# Substitutions in a nanobody designed against a nucleotidyltransferase domain

The target is a polymerase beta nucleotidyltransferase domain-containing protein from Bacteroidota.

Target sequence: MKELRLDIKPRAHITRYVFGSAVYSDTPSDIDVAIIYDRQYVSVEDAIAYRRALVNEMRVLNSMMIDAILLSMEEEMEMAFLENAKYLAF

Starting nanobody, numbered sequentially like the target: QVQLQESGGGLVQPGGSLRLSCAASGSISKHNVMGWYRQTPGNQRELVATINVYGSEVYADSLKGRFTISRENAENTVYLQMNSLKPEDTAIYYCKYKDLLRPPDGDKYWGQGTQVTVSS

Predicted starting complex, target first:
Amino acid sequence: MKELRLDIKPRAHITRYVFGSAVYSDTPSDIDVAIIYDRQYVSVEDAIAYRRALVNEMRVLNSMMIDAILLSMEEEMEMAFLENAKYLAF
Amino acid sequence: QVQLQESGGGLVQPGGSLRLSCAASGSISKHNVMGWYRQTPGNQRELVATINVYGSEVYADSLKGRFTISRENAENTVYLQMNSLKPEDTAIYYCKYKDLLRPPDGDKYWGQGTQVTVSS
């Protein structure tokens, strides 16, 4: 499992997960992140800004490519993106 | 830009089967979701099924067991196998592609729709 470095703290109504090869490899070629937000409390604009800041910081601190998906809670219900994926909250 | 090519609709008797296909081409992202929605006149589009690049599937509860979504990643093509069709399944079926790496206001693409008609 890849250990991830970041300083950005968790935010109320936003949940973030690592998935893909970083979950089961110590040497992944990139880091896949899923960001799920509750649009009742977090605007789309704020969620986009949060994703941008997270990606920028993680890229620098880990020296790796970061691919971040962004889904509202309602969109995740329609897509079940994490339901069958191996993922870890961080 | 992503283009979607749908096929497989048509007229079928109750109890019959149809298989829809949707091929995506263009700038295909590493992380995407494809799926099917359907619409009857005067109603909003409703979820039928979705499938992501890792094979995770979602179905509308009422369709579970009769419809099966599948995906061939090498060709960016999704299929919807529809079995035991009923007259209430009559609708226009739309393929949807969502690029999970783009901002929300430019990340969705829809097909032109294909008519499925189940004769009563």

All structures and binding effects described here are computed, and however plausible they seem, none has been measured.

Step 1. The binder's Tyr54 to Ala and Leu100 to Tyr are made together. Tyr54, in CDR2, lies against the target's Phe19 and Phe81, and Leu100, in CDR3, against its Ile69, Leu71 and Phe81. Computed binding goes down, and the starting design remains the parent. No reliable binding arrangement emerges. Either losing a ring or crowding a nonpolar site could be responsible.

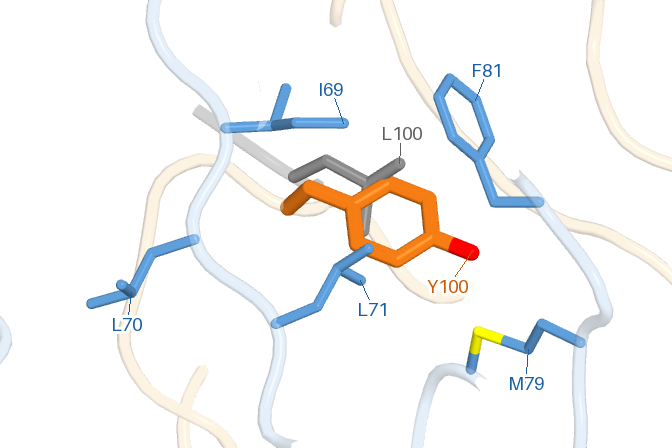
Leu100 to Tyr near the target's Ile69, Leu71 and Phe81, with the old side chain gray, the new one orange and target residues blue. Here and below, any dashes link polar atoms that lie close in one sampled model; a bond that most other predictions lack is treated as absent in the text.

Step 2. Val58 to Pro in CDR2 accompanies Arg102 to Tyr in CDR3. Val58 rests on the target's Glu78, Met79 and Ala80, while Arg102 only grazes its Arg51. Predicted binding is essentially unchanged, so the parent stays. Pro58 keeps the contacts with Met79 and Ala80, and Tyr102 finds no lasting partner. The binder's Thr50 loses a hydrogen bond, apparently at little net cost.

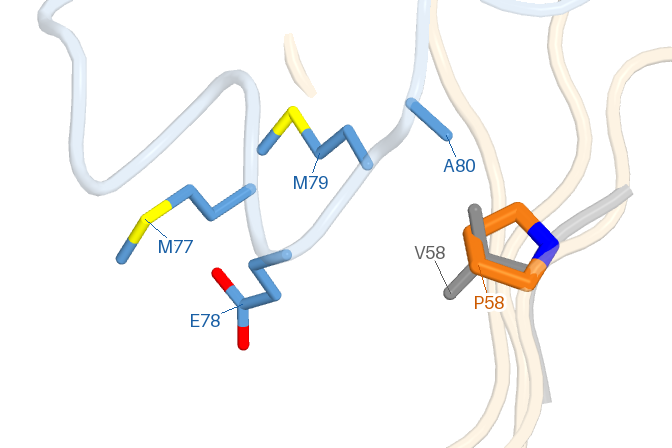
Val58 to Pro beside the target's Glu78, Met79 and Ala80.

Step 3. The CDR2 substitutions are Ser56 to Gly and Glu57 to Gly. Ser56 hydrogen-bonds to the target's Asn84 and Ala80 backbone; Glu57 has no stable partner. The pair is computed to be favorable and is carried forward. The Gly57 backbone now bonds to the target's Glu83, and the binder's Asn52 gains bonds to the backbone of Ala80 and Glu83. Glycine may let the loop settle closer, and removing a carboxylate may suit this acidic region.

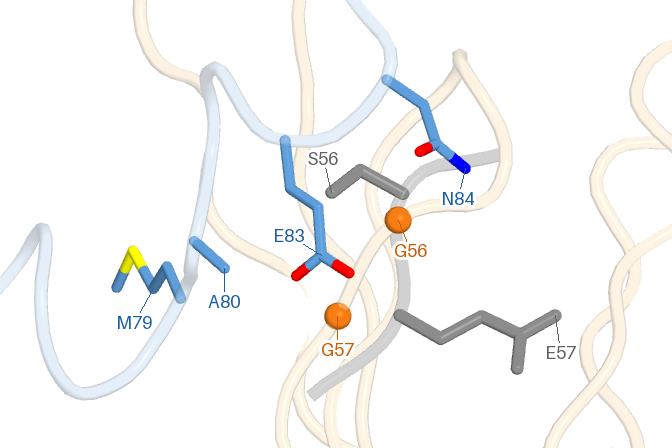
Ser56 to Gly and Glu57 to Gly near the target's Ala80, Glu83 and Asn84.

Step 4. Asn52 to Ser joins Tyr54 to Phe. Asn52 contacts the target's Phe81 and bonds to its backbone at Ala80, Phe81 and Glu83; Tyr54 now touches its Phe19, Asn84 and Ala85. The variant is a far better predicted binder and becomes the parent. Ser52 gives up the hydrogen bonds but stays against Phe81, which Phe54 adds to the tyrosine's partners. Closer aromatic packing may outweigh the lost bonds, though neither substitution can be credited alone.

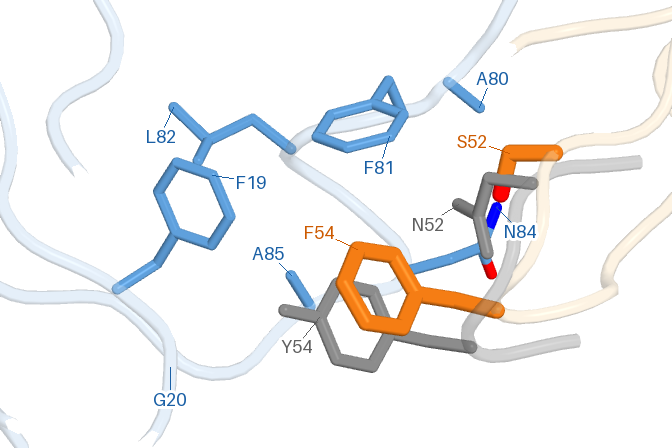
Asn52 to Ser and Tyr54 to Phe with the target's Phe19, Phe81, Asn84 and Ala85.

Step 5. Val58 to Thr puts a hydroxyl on the side chain lying against the target's Glu78, Met79 and Ala80. Computed binding holds level, and the parent is retained. Thr58 bonds to the Glu78 backbone and still touches Met79, but leaves Ala80. The polar gain perhaps just offsets the lost packing.

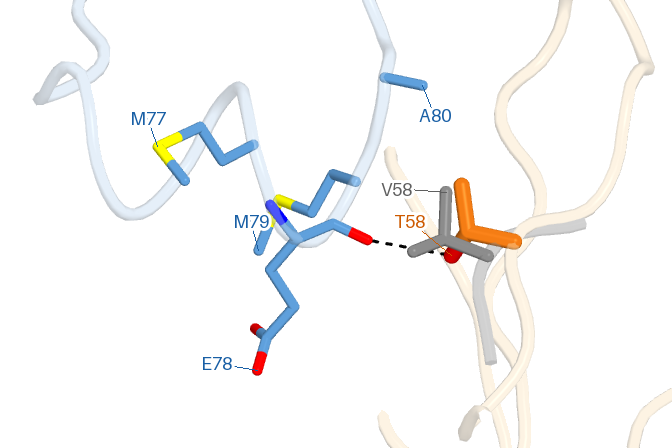
Val58 to Thr beside the target's Glu78, Met79 and Ala80.

Step 6. Ser52 to Asp and Val58 to Asp alter residues that touch the target's Phe81 and its Glu78 to Ala80 stretch, respectively. Computed binding goes down steeply, and both are discarded. The model cannot place this binder with confidence. Carboxylates are costly to bury, and the target's nearby Glu78 and Glu83 would probably repel them.

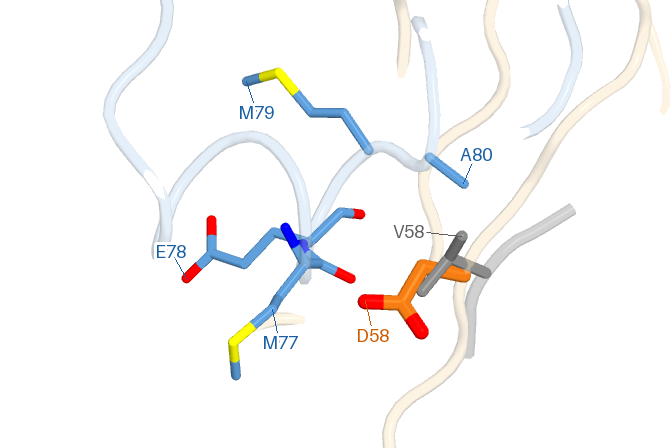
Val58 to Asp, overlaid on the parent's pose, near the target's Glu78, Met79 and Ala80.

Step 7. His31 to Lys in CDR1 comes with Ser52 to Gly. His31 hydrogen-bonds to the target's Asp32 and contacts its Phe19, Ile69 and Phe81, the last also touched by Ser52. The result is a poorer predicted binder and is dropped. Lys31 forms a salt bridge with Asp32, but the binder's Lys30 loses its own, and Gly52 scarcely reaches Phe81. The new bridge seems merely to replace an old one while packing thins.

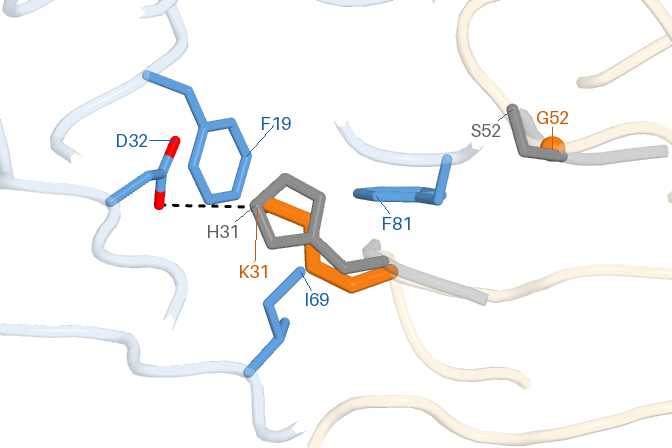
His31 to Lys and Ser52 to Gly with the target's Phe19, Asp32, Ile69 and Phe81.

Step 8. CDR3 receives Lys98 to Val and Asp105 to Gly. Lys98 forms a salt bridge with the target's Glu75 and leans on its Met79, whereas Asp105 makes no persistent contact. Computed binding goes up, giving a new parent. Val98 keeps Met79 without the bridge, and Gly105 makes a backbone-to-backbone hydrogen bond with the target's Leu70. The binder's Pro104 gains the target's Val44 and Leu70, suggesting a better seated loop, while Val58 loses touch with Met79.

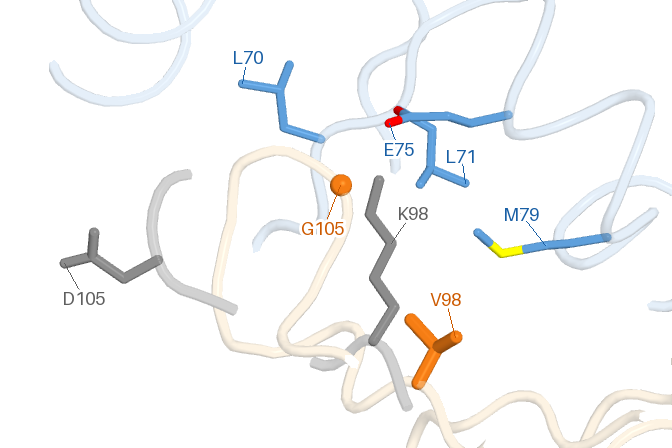
Lys98 to Val and Asp105 to Gly near the target's Leu70, Glu75 and Met79.

Step 9. Val33 to Ile in CDR1 is paired with Gly105 to Leu. Val33 sits against the target's Met79 and Phe81, and Gly105 bonds to its Leu70 backbone. This combination is computed to be strongly unfavorable and is not kept. Ile33 has the same partners as valine. Leu105 reaches the target's Val44 and Ile48 but forfeits the backbone bond, and both CDR3 prolines lose contacts, as though the leucine displaces the loop.

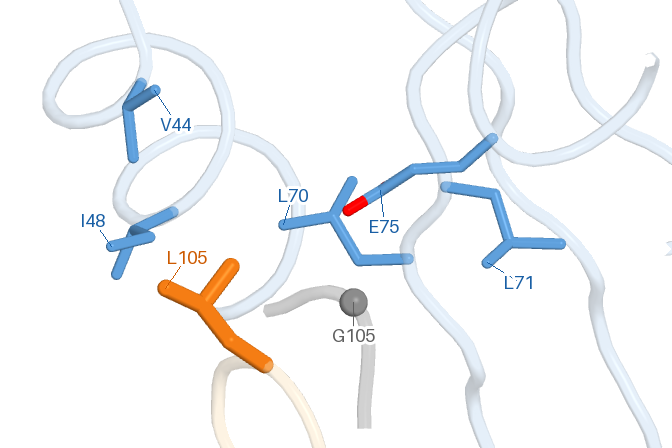
Gly105 to Leu among the target's Val44, Ile48 and Leu70.

Step 10. Gly105 to Ser, on its own, adds a small side chain where the binder bonds to the target's Leu70 backbone. The variant is a much poorer predicted binder, so glycine stays. Ser105 hydrogen-bonds to the target's Glu75, but the Leu70 bond disappears, along with Pro104's contact there. The close backbone approach probably needs the space or unusual backbone angles that glycine affords.

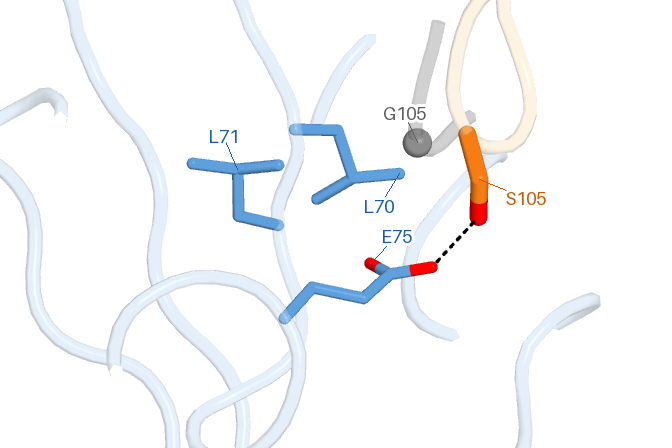
Gly105 to Ser near the target's Leu70 and Glu75.

Step 11. Phe54 to Tyr is combined with Pro104 to Met. Phe54 touches the target's Phe19, Phe81, Asn84 and Ala85, and Pro104 nestles against its Val44, Ile48 and Leu70. Computed binding goes down, leaving the parent in place. Tyr54 preserves the ring's contacts, but Met104 holds none steadily, and Gly105 loses its bond to Leu70. Losing proline's rigidity is a likely cause, although the added hydroxyl may contribute.

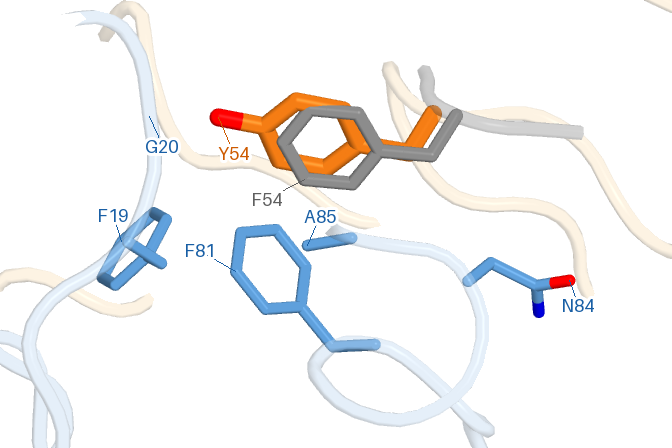
Phe54 to Tyr with the target's Phe19, Phe81, Asn84 and Ala85.

Step 12. Val58 to Thr is made on the current parent, where the valine touches the target's Glu78 and Ala80. The substitution is computed to be favorable and is adopted. Thr58 bonds to the backbone of the target's Met77 and Glu78, and the binder's Thr50 settles against Glu78. Unlike in step 5, the hydrogen bonding extends to Met77, which may explain why the same substitution fares differently on another parent.

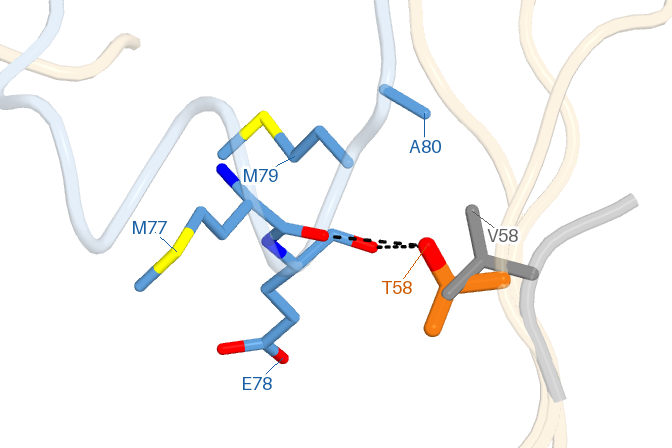
Val58 to Thr beside the target's Met77, Glu78 and Ala80.

Step 13. Ser52 to Met lengthens the side chain facing the target's Phe81. Computed binding goes down sharply, and serine is retained. Met52 touches the target's Met79 as well as Phe81, but the binder shifts, and its His31 and Val33 both lose Phe81. The site appears too cramped for methionine.

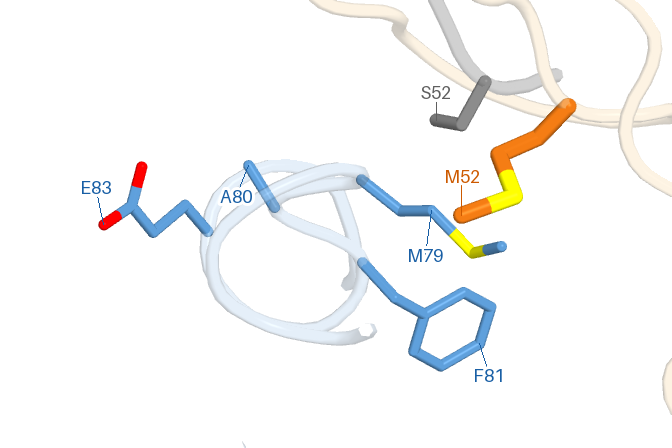
Ser52 to Met near the target's Met79 and Phe81.

Step 14. Ser52 to Tyr and Pro103 to Tyr replace residues resting on the target's Phe81 and Arg51, respectively. The variant is a far poorer predicted binder and is set aside. Tyr52 bonds to the target's Met79 and Phe81 backbone and touches Phe81 and Asn84, while Tyr103 has no regular partner. The binder's His31 and Val33 again lose Phe81, suggesting that bulk at 52 costs its neighbors their packing.

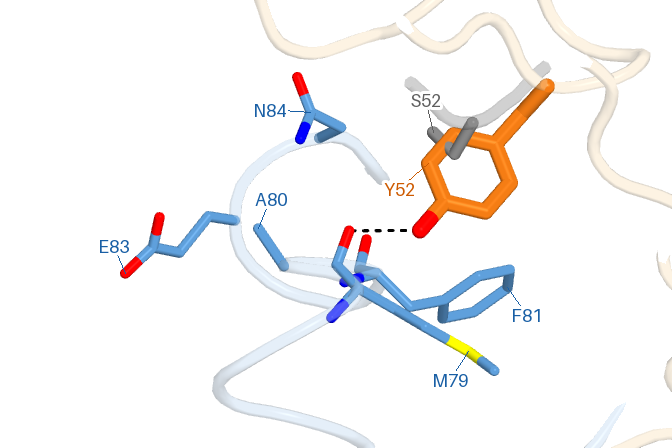
Ser52 to Tyr near the target's Met79, Phe81 and Asn84.

Step 15. Phe54 to Val removes the ring that contacts the target's Phe19, Phe81, Asn84 and Ala85. The change is computed to be highly unfavorable, and the parent stands. Val54 still reaches all but Asn84, yet CDR2 rearranges its hydrogen bonds, and the binder's Leu47 and Thr50 leave the target's Glu78. A small branched side chain probably cannot supply the broad surface of a ring.

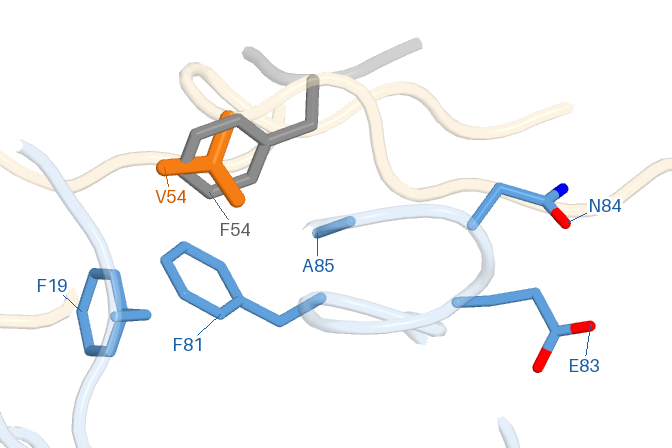
Phe54 to Val with the target's Phe19, Phe81, Asn84 and Ala85.

Step 16. Val98 to Ile and Pro103 to Glu alter the CDR3 residues touching the target's Met79 and Arg51, respectively. Computed binding barely moves, and neither is carried forward. Ile98 keeps Met79. Glu103 only brushes the target's Leu70 and forms no salt bridge with Arg51, which instead bonds to the backbone of the binder's Arg102. Both positions seem to allow some variation.

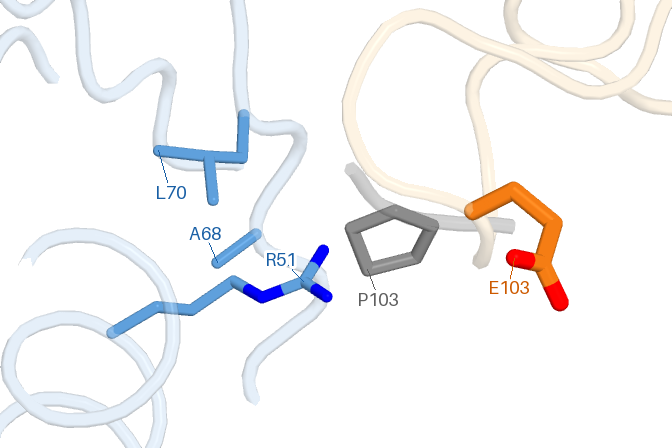
Pro103 to Glu near the target's Arg51 and Leu70.

Step 17. Gly56 to Asp is made with Gly105 to Tyr. Gly56 skims the target's Met79, Ala80, Glu83 and Asn84, and Gly105 bonds to its Leu70 backbone. Computed binding goes down markedly, so both glycines remain. Asp56 touches Asn84, while Tyr105 contacts the target's Ile48, Arg51 and Leu70 and hydrogen-bonds to Arg51. These gains apparently cannot repay the lost backbone bond, and a negative charge near Glu83 may add to the cost.

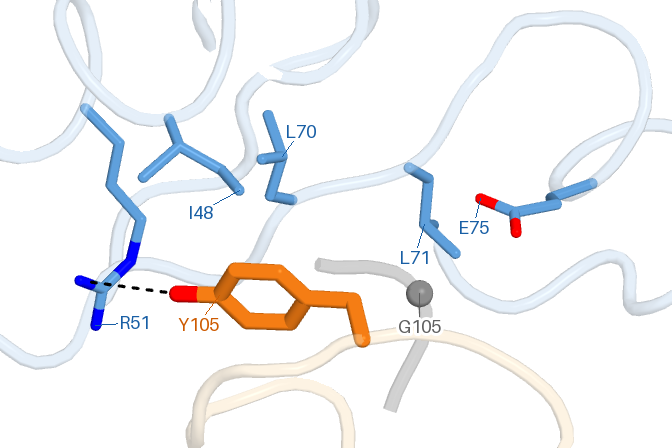
Gly105 to Tyr among the target's Ile48, Arg51 and Leu70.

Step 18. Phe54 to Glu introduces a charge where the ring meets the target's Phe19, Phe81, Asn84 and Ala85. This is a much poorer predicted binder and is not adopted. Glu54 retains only Ala85, and the binder's Val33 loses Phe81. A carboxylate likely prefers water to this aromatic surface.

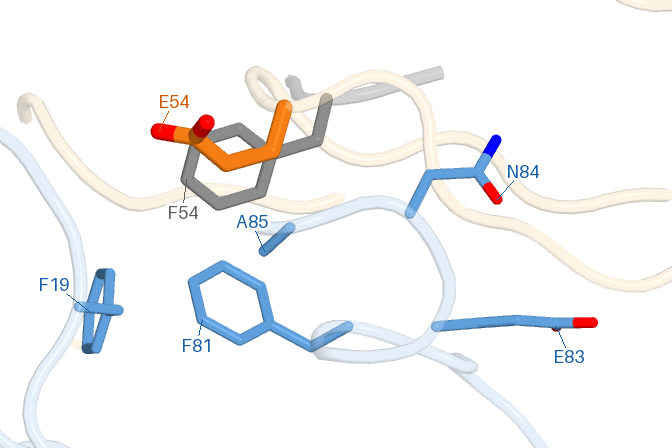
Phe54 to Glu with the target's Phe19, Phe81 and Ala85.

The best design is the parent from step 12, a far better predicted binder than the start, with a confidently modelled interface. It carries Asn52 to Ser, Tyr54 to Phe, Ser56 to Gly, Glu57 to Gly, Val58 to Thr, Lys98 to Val and Asp105 to Gly.

Final sequence: QVQLQESGGGLVQPGGSLRLSCAASGSISKHNVMGWYRQTPGNQRELVATISVFGGGTYADSLKGRFTISRENAENTVYLQMNSLKPEDTAIYYCKYVDLLRPPGGDKYWGQGTQVTVSS

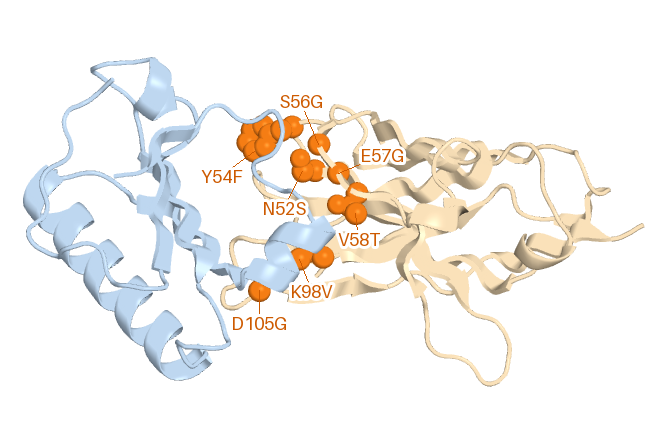
The final complex, with the target pale blue, the binder pale orange and side chains that differ from the start as orange spheres.

The predictions favor a binder that covers the target's Phe19, Met79 and Phe81 with an aromatic ring at 54 and nonpolar side chains at 33, 98 and 100, leaving a small serine at 52. In CDR3 they favor Pro104 against the target's Val44, Ile48 and Leu70, followed by Gly105 bonding to the Leu70 backbone. Glycines at 56 and 57 appear to suit CDR2.

Polar groups complete the modelled interface. The binder's Lys30 pairs with the target's Asp30, Asp32 and Asp67, and His31 bonds to Asp32. The binder's hydroxyls at 37, 50 and 58 engage the target's Glu78 or the backbone at Met77 and Glu78.

The predictions argue against bulk at 52, loss of the ring at 54, added acidic residues on the contacting face of CDR2, and any of the side chains tried at 105. A new contact tends to be a poor bargain on this target when it displaces a backbone bond or a neighbor's packing.